User: How does this 79-residue minibinder sit on its target, a fungal NADH:ubiquinone oxidoreductase intermediate-associated protein 30 domain-containing protein?

Target: MVHPIQEQLYLFGGTKPWDATQWTAVDDRVRGGASQSYLLVSPPNSTGHFTGSLDIKTLGGAGFASQKTVFTPALDLSSYEGLAVEIQTANTKTYTLILKDGEDLPKRPDGRLQSTVSWEYDFALKEGDHDVRVVVPWAELKPTYRGRPKDDAEPLDLSKLRNLSIMMRSHFGEQEGDINLTIRSIAAYRFRDGDDESDSEDEVEKEKGSVQDRKPERAGRSWYDCFLDMFRGWR

Starting binder: MSEARKLAKKLLKFLEENEEGSDFDDYFLLELAYQLFKKAKEEGIFDFDEEEFYSILDEYEDTAEALKKLAEAVLEEEE

Co-folded model of the target and the binder:
């Protein structure tokens, strides 16, 4: 067996330039909060900068700000193994990647949106980190519904990914303030056997980019894990 | 007026004035309900724990209704 070759499909960055028009703010301002987010694209469209502010004071300790991109048509990543996010720089806040599959639900009779299951991954960089690759295997995504763990959710349907969001949220009052996350790329990755057709004979300079893999410090505990611990002692 | 009662009134007004939501609306409302619960518990208005708080939320299919009921409960007794 030959050594596996890592393949990537860039969704944003790398070989697919960032396009700010593909991202829409979904902030608590739509519900009377004061948080505000932006996704700014650098010249020459080589990075996406998630920026703005998370306010938790306007409504008494809660808030969220996010940027959402919708896949049209739905994106099929079923032949991949996860997402890789290459981060240029960030502050030490905790950020959440959120995937959703399927289709929108009908609105409630009063016109409000219905919640759907979210598949979430929390991450944070350490002070001074830069050029960090965050690897998110599909199995490490955690399902939530209405803000709570949903362990019995149907599996994420990787053949019909509808949207991807990047969020900074309060985590029940544990953080607020500046949003500052600069992303070089978001890609789907997979490993395949390196058949003899990989004999380009050329120099081996192609086996890596300039970005070193640096595992970011995990944010302490995800709210998902904190919620599970709350109920563990009450059997 | 106590801080929990001020927050409860603020949240009731918020619920009346802000009807457009997002896909994350129930998450946001859950956090607001939790902050109200914590403040009411600190002030002795509520005496139940977090497990009971989440059990109460489970009685409602609409998180906005749960938040409304919690805010009304804060204002109801020791007005």
């Amino acid at each position: 067996m030959v050594h596996p070759i890592q393949e990537q499909l860039y969704l944003f960055g790398g070989t697919k330039p960032w396009d700010a028009t593909q991202w829409t703010a979904v902030d608590d301002r739509v519900r009377g909060g004061a948080s505000q987010s932006y996704l700014l694209v650098s010249p020459p469209n080589s990075t996406g900068h998630f920026t703005g502010s998370l306010d938790i004071k306007t409504l008494g300790g809660a808030g969220f700000a996010s940027q959402k991109t919708v896949f049209t048509p739905a994106l099929d990543l079923s032949s991949y193994e996860g997402l890789a996010v290459e981060i240029q720089t960030a502050n030490t806040k905790t950020y959440t990647l959120i995937l959703k599959d399927g289709e929108d639900l009908p609105k409630r009779p009063d016109g409000r949106l219905q919640s759907t299951v979210s598949w979430e991954y929390d991450f944070a960089l350490k002070e001074g980190d830069h050029d960090v690759r965050v690897v998110v295997p599909w199995a490490e995504l955690k399902p939530t519904y209405r803000g709570r763990p949903k362990d019995d959710a149907e599996p994420l349907d990787l053949s019909k990914l509808r949207n991807l969001s990047i969020m900074m949220r309060s985590h029940f009052g544990e953080q607020e303030g500046d949003i500052n996350l600069t992303i070089r790329s978001i890609a789907a990755y997979r490993f395949r056997d390196g058949d003899d057709e990989s004999d380009s004979e050329d120099e081996v300079e192609k086996e890596k980019g300039s970005v070193q893999d640096r595992k970011p410090e995990r944010a302490g505990r995800s709210w998902y894990d904190c919620f599970l611990d709350m109920f563990r002692g009450w059997r | 007026m106590s801080e929990a009662r001020k927050l409860a009134k603020k949240l009731l007004k918020f619920l009346e004035e802000n009807e457009e939501g997002s896909d994350f609306d129930d998450y946001f409302l859950l956090e607001l309900a939790y902050q109200l619960f914590k403040k009411a518990k600190e002030e002795g208005i509520f005496d139940f724990d977090e497990e009971e708080f989440y059990s109460i939320l489970d009685e409602y299919e609409d998180t906005a209704e749960a938040l409304k009921k919690l805010a009304e409960a804060v204002l109801e007794e020791e007005e």

Model: Its second helix lies along the target's L59 to F64 stretch and F172, while the preceding loop sets F24 against target V26, F64, I98 and M167. Binder aspartates pair with surrounding arginines. All structures and binding changes here come from computational prediction, with nothing measured in a lab.

User: With that as the parent, what about E31->V, E50->V and E51->H? Binder E31 hydrogen-bonds to target S170 and the backbone of G63, H171 and F172; the other two hardly reach the target.

Model: This mutant is expected to be a much weaker binder. V50 and H51 meet target F231, but V31 only rests against target A62 and F172. Losing the glutamate's hydrogen bonds is the likeliest cost.

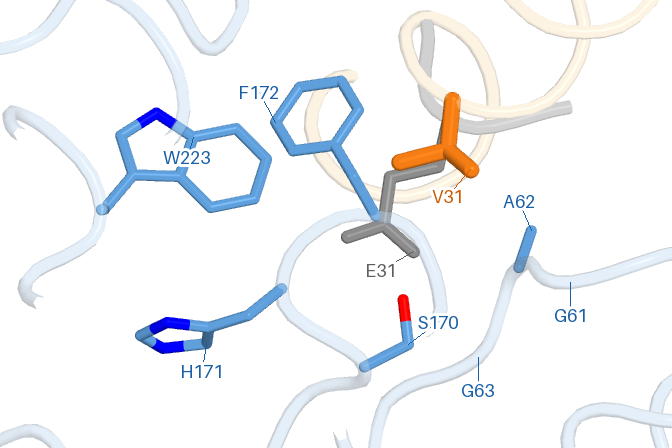
Binder E31->V near target S170, H171 and F172, with the old side chain gray, the new one orange and target residues blue. Throughout, dashed lines are the polar contacts of just the one model drawn; the discussion ignores those that don't recur across predictions.

User: And S22->N, Q35->L and T63->A? S22 grazes the target, Q35 bonds to target F172's backbone, and T63 to target R146.

Model: The modelled interface deteriorates. The binder shifts, N22 meets target V26, and L35 lies against target G61 and A62. Neither leucine nor alanine can replace the lost side-chain hydrogen bonds, which may explain it.

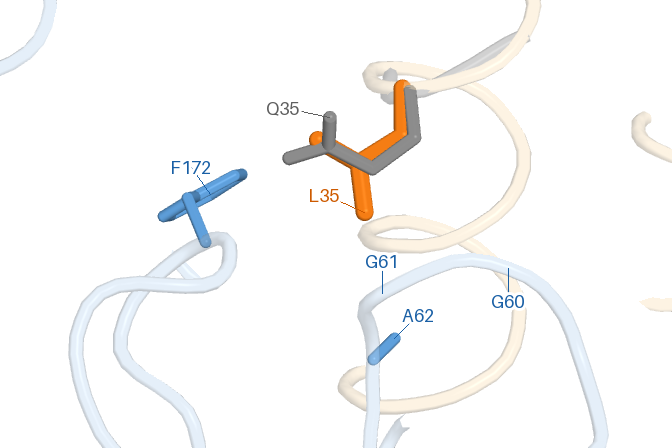
Binder Q35->L near target G61, A62 and F172, with the old binder laid onto the new pose.

User: What of E31->R with E61->Q? E31 has its hydrogen-bond network, and E61's backbone bonds to target R146.

Model: The pair is predicted to diminish binding sharply. The new arginine keeps a bond to target H171's backbone but loses S170, and Q61 switches to target R108 as the binder moves. A positive group probably suits these hydrogen-bond donors poorly.

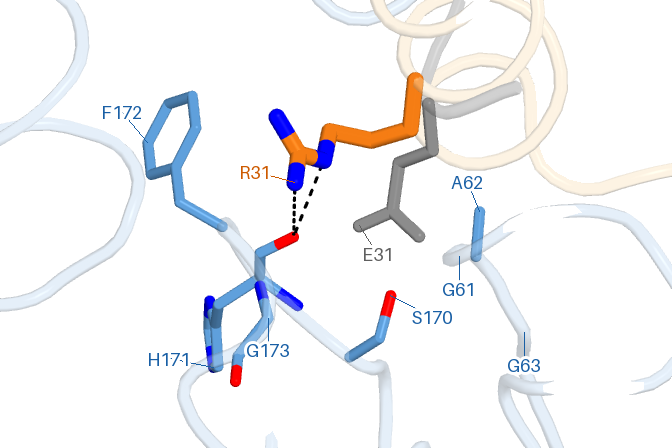
Binder E31->R near target S170, H171 and F172.

User: Suppose E31->K comes with E19->Y, where E19 only brushes target R31 and R112?

Model: Together they are expected to reduce affinity greatly. Y19 bonds to target R112, but K31 makes none of the glutamate's hydrogen bonds, and the pose moves. Lysine cannot accept such bonds, a plausible cause.

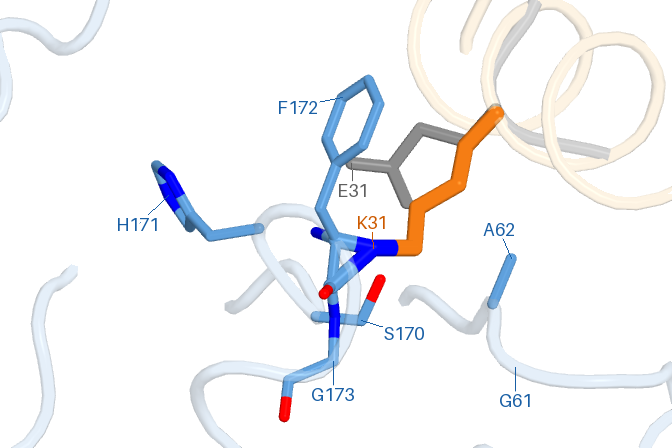
Binder E31->K near target A62, S170 and F172, with the old binder laid onto the new pose.

User: How about E31->W with F28->N? Binder F28 nestles among target D28, R31, L59, A62, G63 and F64.

Model: The combination is predicted to be harmless, without a gain, so the parent stays. W31 covers target G61, A62 and F172 and bonds to G60's backbone; N28 bonds to target D28 and G63's backbone. These contacts may offset the losses, so the glutamate appears replaceable in this pairing.

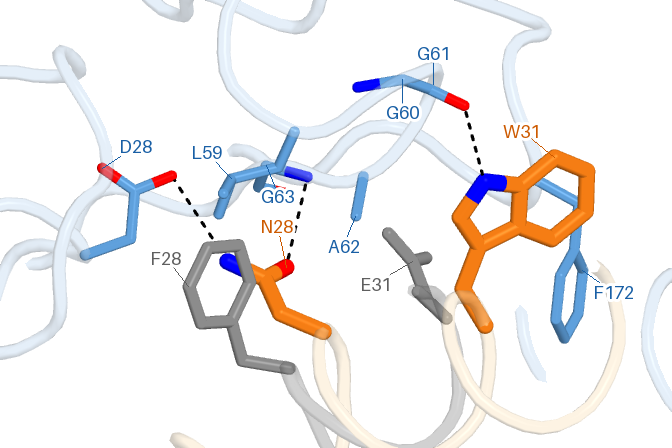
Binder F28->N and E31->W near target D28, G60, G63 and F172.

User: What happens with F14->V and Y34->I? F14 leans on target R31 and L59, and Y34 on target F172.

Model: Predicted binding is essentially unchanged. V14 loses target L59, while I34 keeps F172 and adds F227 and M230. Both remain hydrophobic, and the loss and gain may cancel.

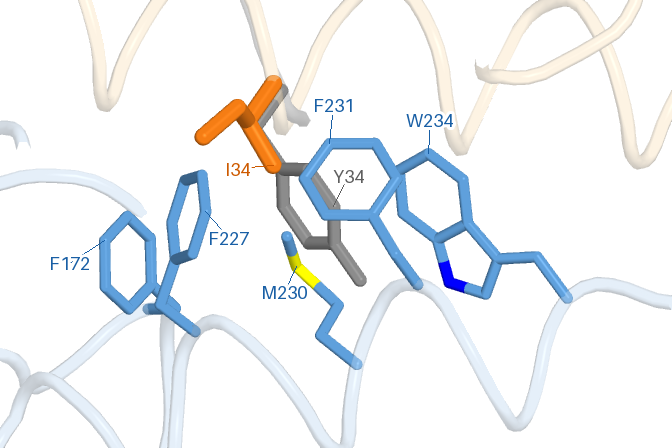
Binder Y34->I near target F172, F227 and M230.

User: And D23->Q with Y54->E? D23 touches target K100; Y54 touches target R148, F227 and F231.

Model: The modelled interface holds about level. Q23 bonds to target K68, and E54 forms a salt bridge with target R148. These polar links perhaps compensate for the packing that binder F24 loses as the pose shifts.

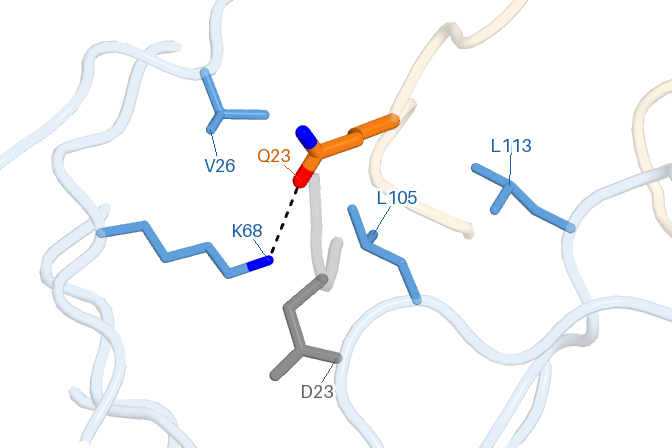
Binder D23->Q near target V26, K68 and L105, with the old binder laid onto the new pose.

User: Take K10->L, F28->E and Y60->D. K10 bonds to target T58's backbone, F28 fills its pocket, and Y60's backbone bonds to target R146.

Model: This set is predicted to be very harmful. D60 keeps its bond, but L10 loses its own, and E28 touches only target F64 in a shifted pose. A carboxylate likely fits badly in a largely nonpolar pocket beside target D28.

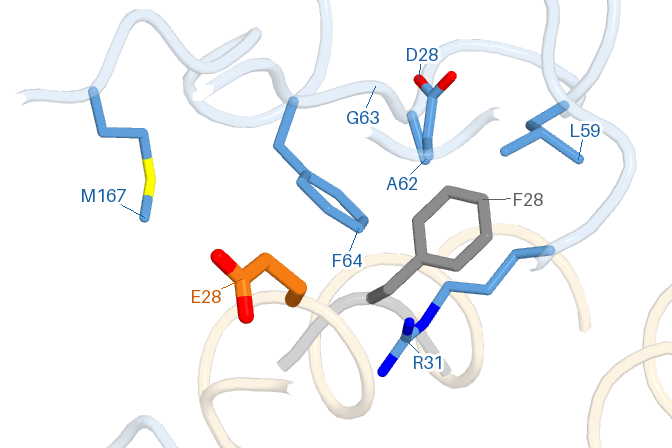
Binder F28->E near target D28, L59 and F64.

User: What about L29->E, E31->R and D49->N? L29 skims target R31, E31 bonds around target S170, and D49 has no lasting contact.

Model: The modelled interface deteriorates severely. E29 gains salt bridges to target R31 and R112, but the binder's new arginine loses the glutamate's hydrogen bonds and approaches target R169. Repulsion may add to that loss.

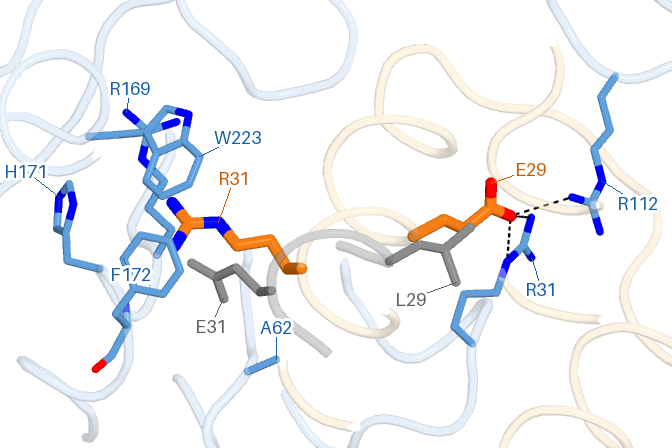
Binder E31->R and L29->E near target R31, R112, R169 and F172.

User: And F28->K, in the pocket by target L59 and A62, with D49->R, away from the interface?

Model: A far weaker binder is expected. The pose shifts, and K28 leaves most of the pocket, touching only target F64 and M167. R49 still contacts nothing, suggesting that the pocket disfavors positive charge too.

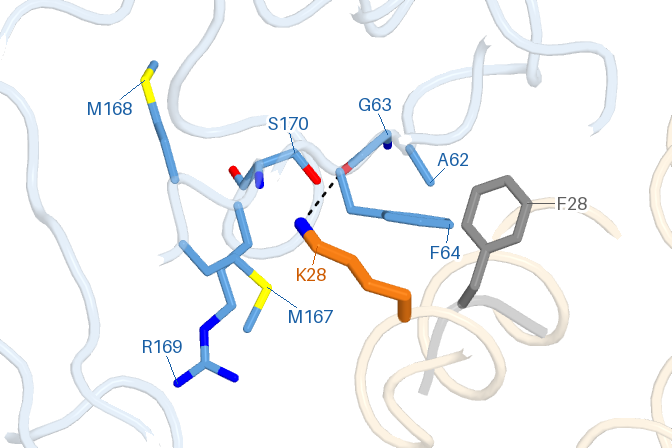
Binder F28->K near target F64, M167 and R169.

User: How do F14->L and Y27->M fare? F14 contacts target R31 and L59; Y27 lies against target F64, G147 and R169.

Model: They are predicted to boost binding, and this mutant becomes the parent. L14 keeps target L59, while M27 keeps F64 and G147 and reaches M167. Flexible methionine may fit this hydrophobic patch better, though neither substitution is isolated. The gain comes despite binder E31 losing its bonds to target G63 and H171.

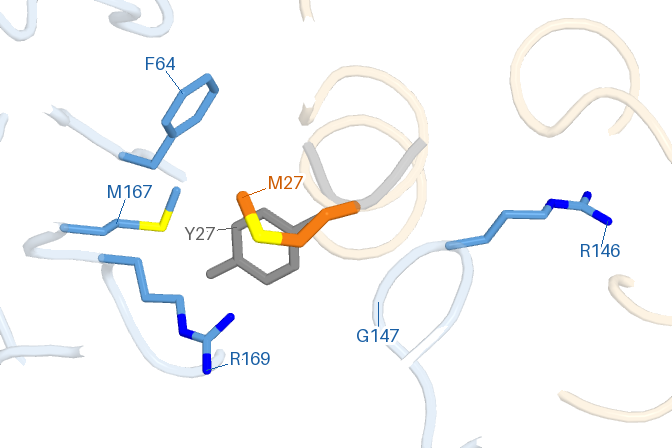
Binder Y27->M near target F64, G147 and M167, with the old binder laid onto the new pose.

User: On that parent, what of L30->F and S55->E? L30 touches target G147, R148 and F172; S55 has no steady partner.

Model: Little change in affinity is expected. F30 keeps those neighbors and adds target F227, while E55 stays unengaged. The ring apparently fits without adding much.

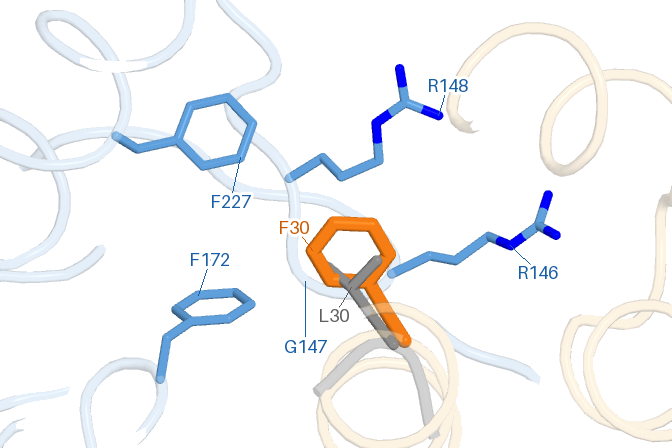
Binder L30->F near target R148, F172 and F227.

User: And L30->F with S55->D and N18->H? In this parent N18 only grazes target R31.

Model: These are predicted to be harmless, and the parent is kept. F30 again reaches target F227, and D55 touches nothing. H18 settles against target R31 and G32, its backbone bonding to R31, but the added contacts bring no evident benefit.

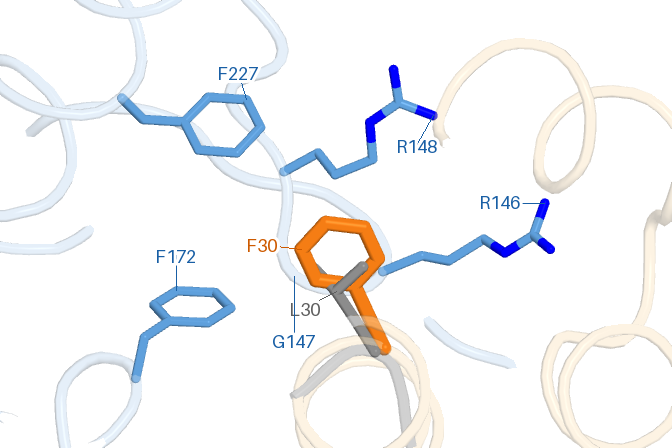
Binder L30->F near target G147, R148 and F227.

User: Consider D26->W, F28->M and L30->Q. D26 pairs with target R108 and R146 and bonds to S115, F28 occupies its pocket, and L30 rests on target F172.

Model: Predicted binding diminishes steeply. The binder shifts, and W26 merely lies against target R146. M28 keeps much of the pocket, while Q30 trades target F172 for R146's backbone. Removing the aspartate's polar links is a plausible cause.

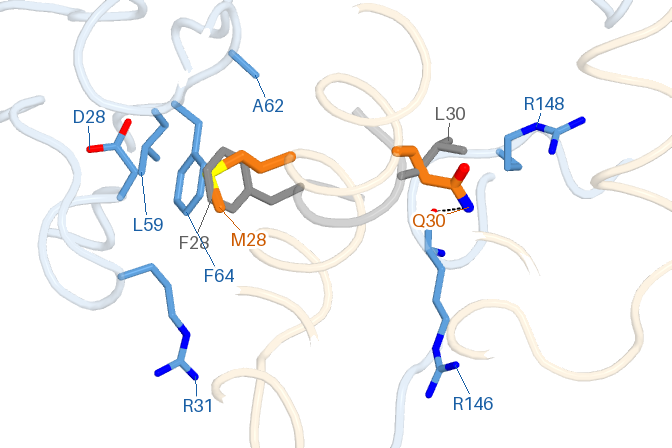
Binder F28->M and L30->Q near target L59, F64, R146 and R148.

User: What if L30->Q, beside target G147, R148 and F172, comes only with I56->V, which has no stable contact?

Model: The modelled interface is about as good as the parent's. Q30 retains only target F172, and V56 stays clear. Position 30 seems tolerant, which points to D26->W or F28->M in the previous mutant.

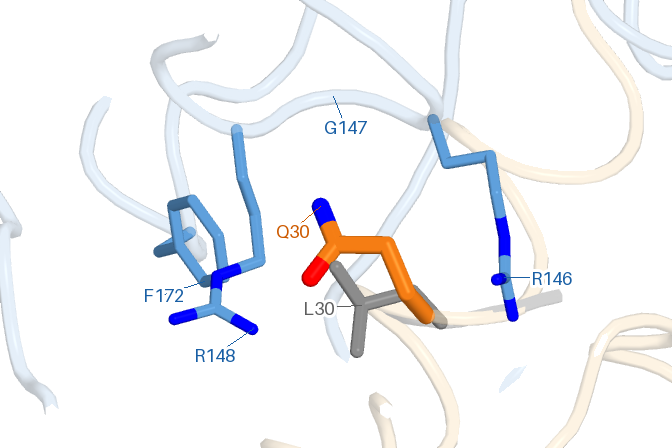
Binder L30->Q near target G147, R148 and F172.

User: And N18->H, D23->E and F28->L? N18 brushes target R31, D23 touches target K100, and F28 reaches from target D28 to F64.

Model: The trio is expected to enhance affinity and is carried forward. In a shifted pose, H18 meets target R31 and G32, and the longer E23 forms a salt bridge with target K68, though near D104. L28 keeps the pocket contacts except target D28. The salt bridge and compact hydrophobic fit may both help, but credit cannot be separated.

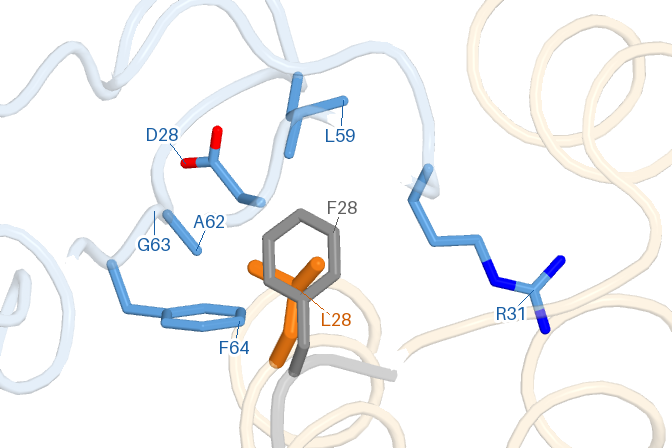
Binder F28->L near target R31, L59, A62 and F64.

User: Which design is best overall, and what does this target want?

Model: That last mutant, with F14->L, N18->H, D23->E, Y27->M and F28->L, has a confidently modelled interface and is expected to be a much stronger binder than the start.

Final binder: MSEARKLAKKLLKLLEEHEEGSEFDDMLLLELAYQLFKKAKEEGIFDFDEEEFYSILDEYEDTAEALKKLAEAVLEEEE

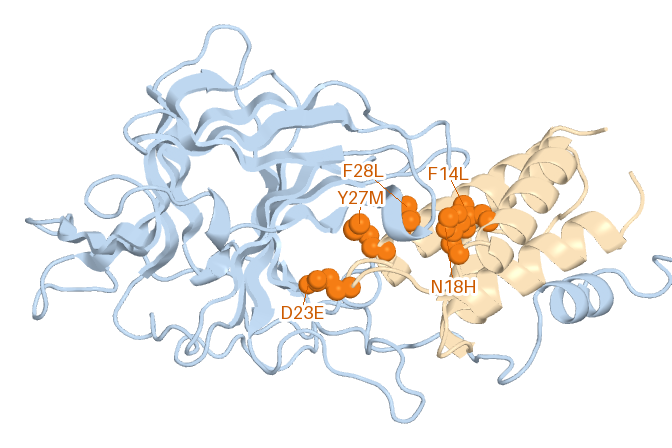
The final complex, target pale blue and binder pale orange, with side chains that differ from the start as orange spheres.

The predictions favor a hydrophobic core of binder F24, M27, L28 and L32 over target L59, A62, F64 and M167, with L14 alongside. Around it they favor acidic binder residues: E23 for target K68, D25 for R31, D26 for R146, D58 for R148 and D62 for R112. Binder E31, Q35 and T63 supply hydrogen bonds to target S170, F172's backbone and R146, respectively. Binder position 30 accepts leucine, phenylalanine or glutamine.

They argue against either charge at binder position 28, against valine, lysine or arginine at 31, and more tentatively against tryptophan at 26. Tryptophan at 31 is tolerated alongside asparagine at 28. Since every mutant combines substitutions, each of these preferences remains an inference.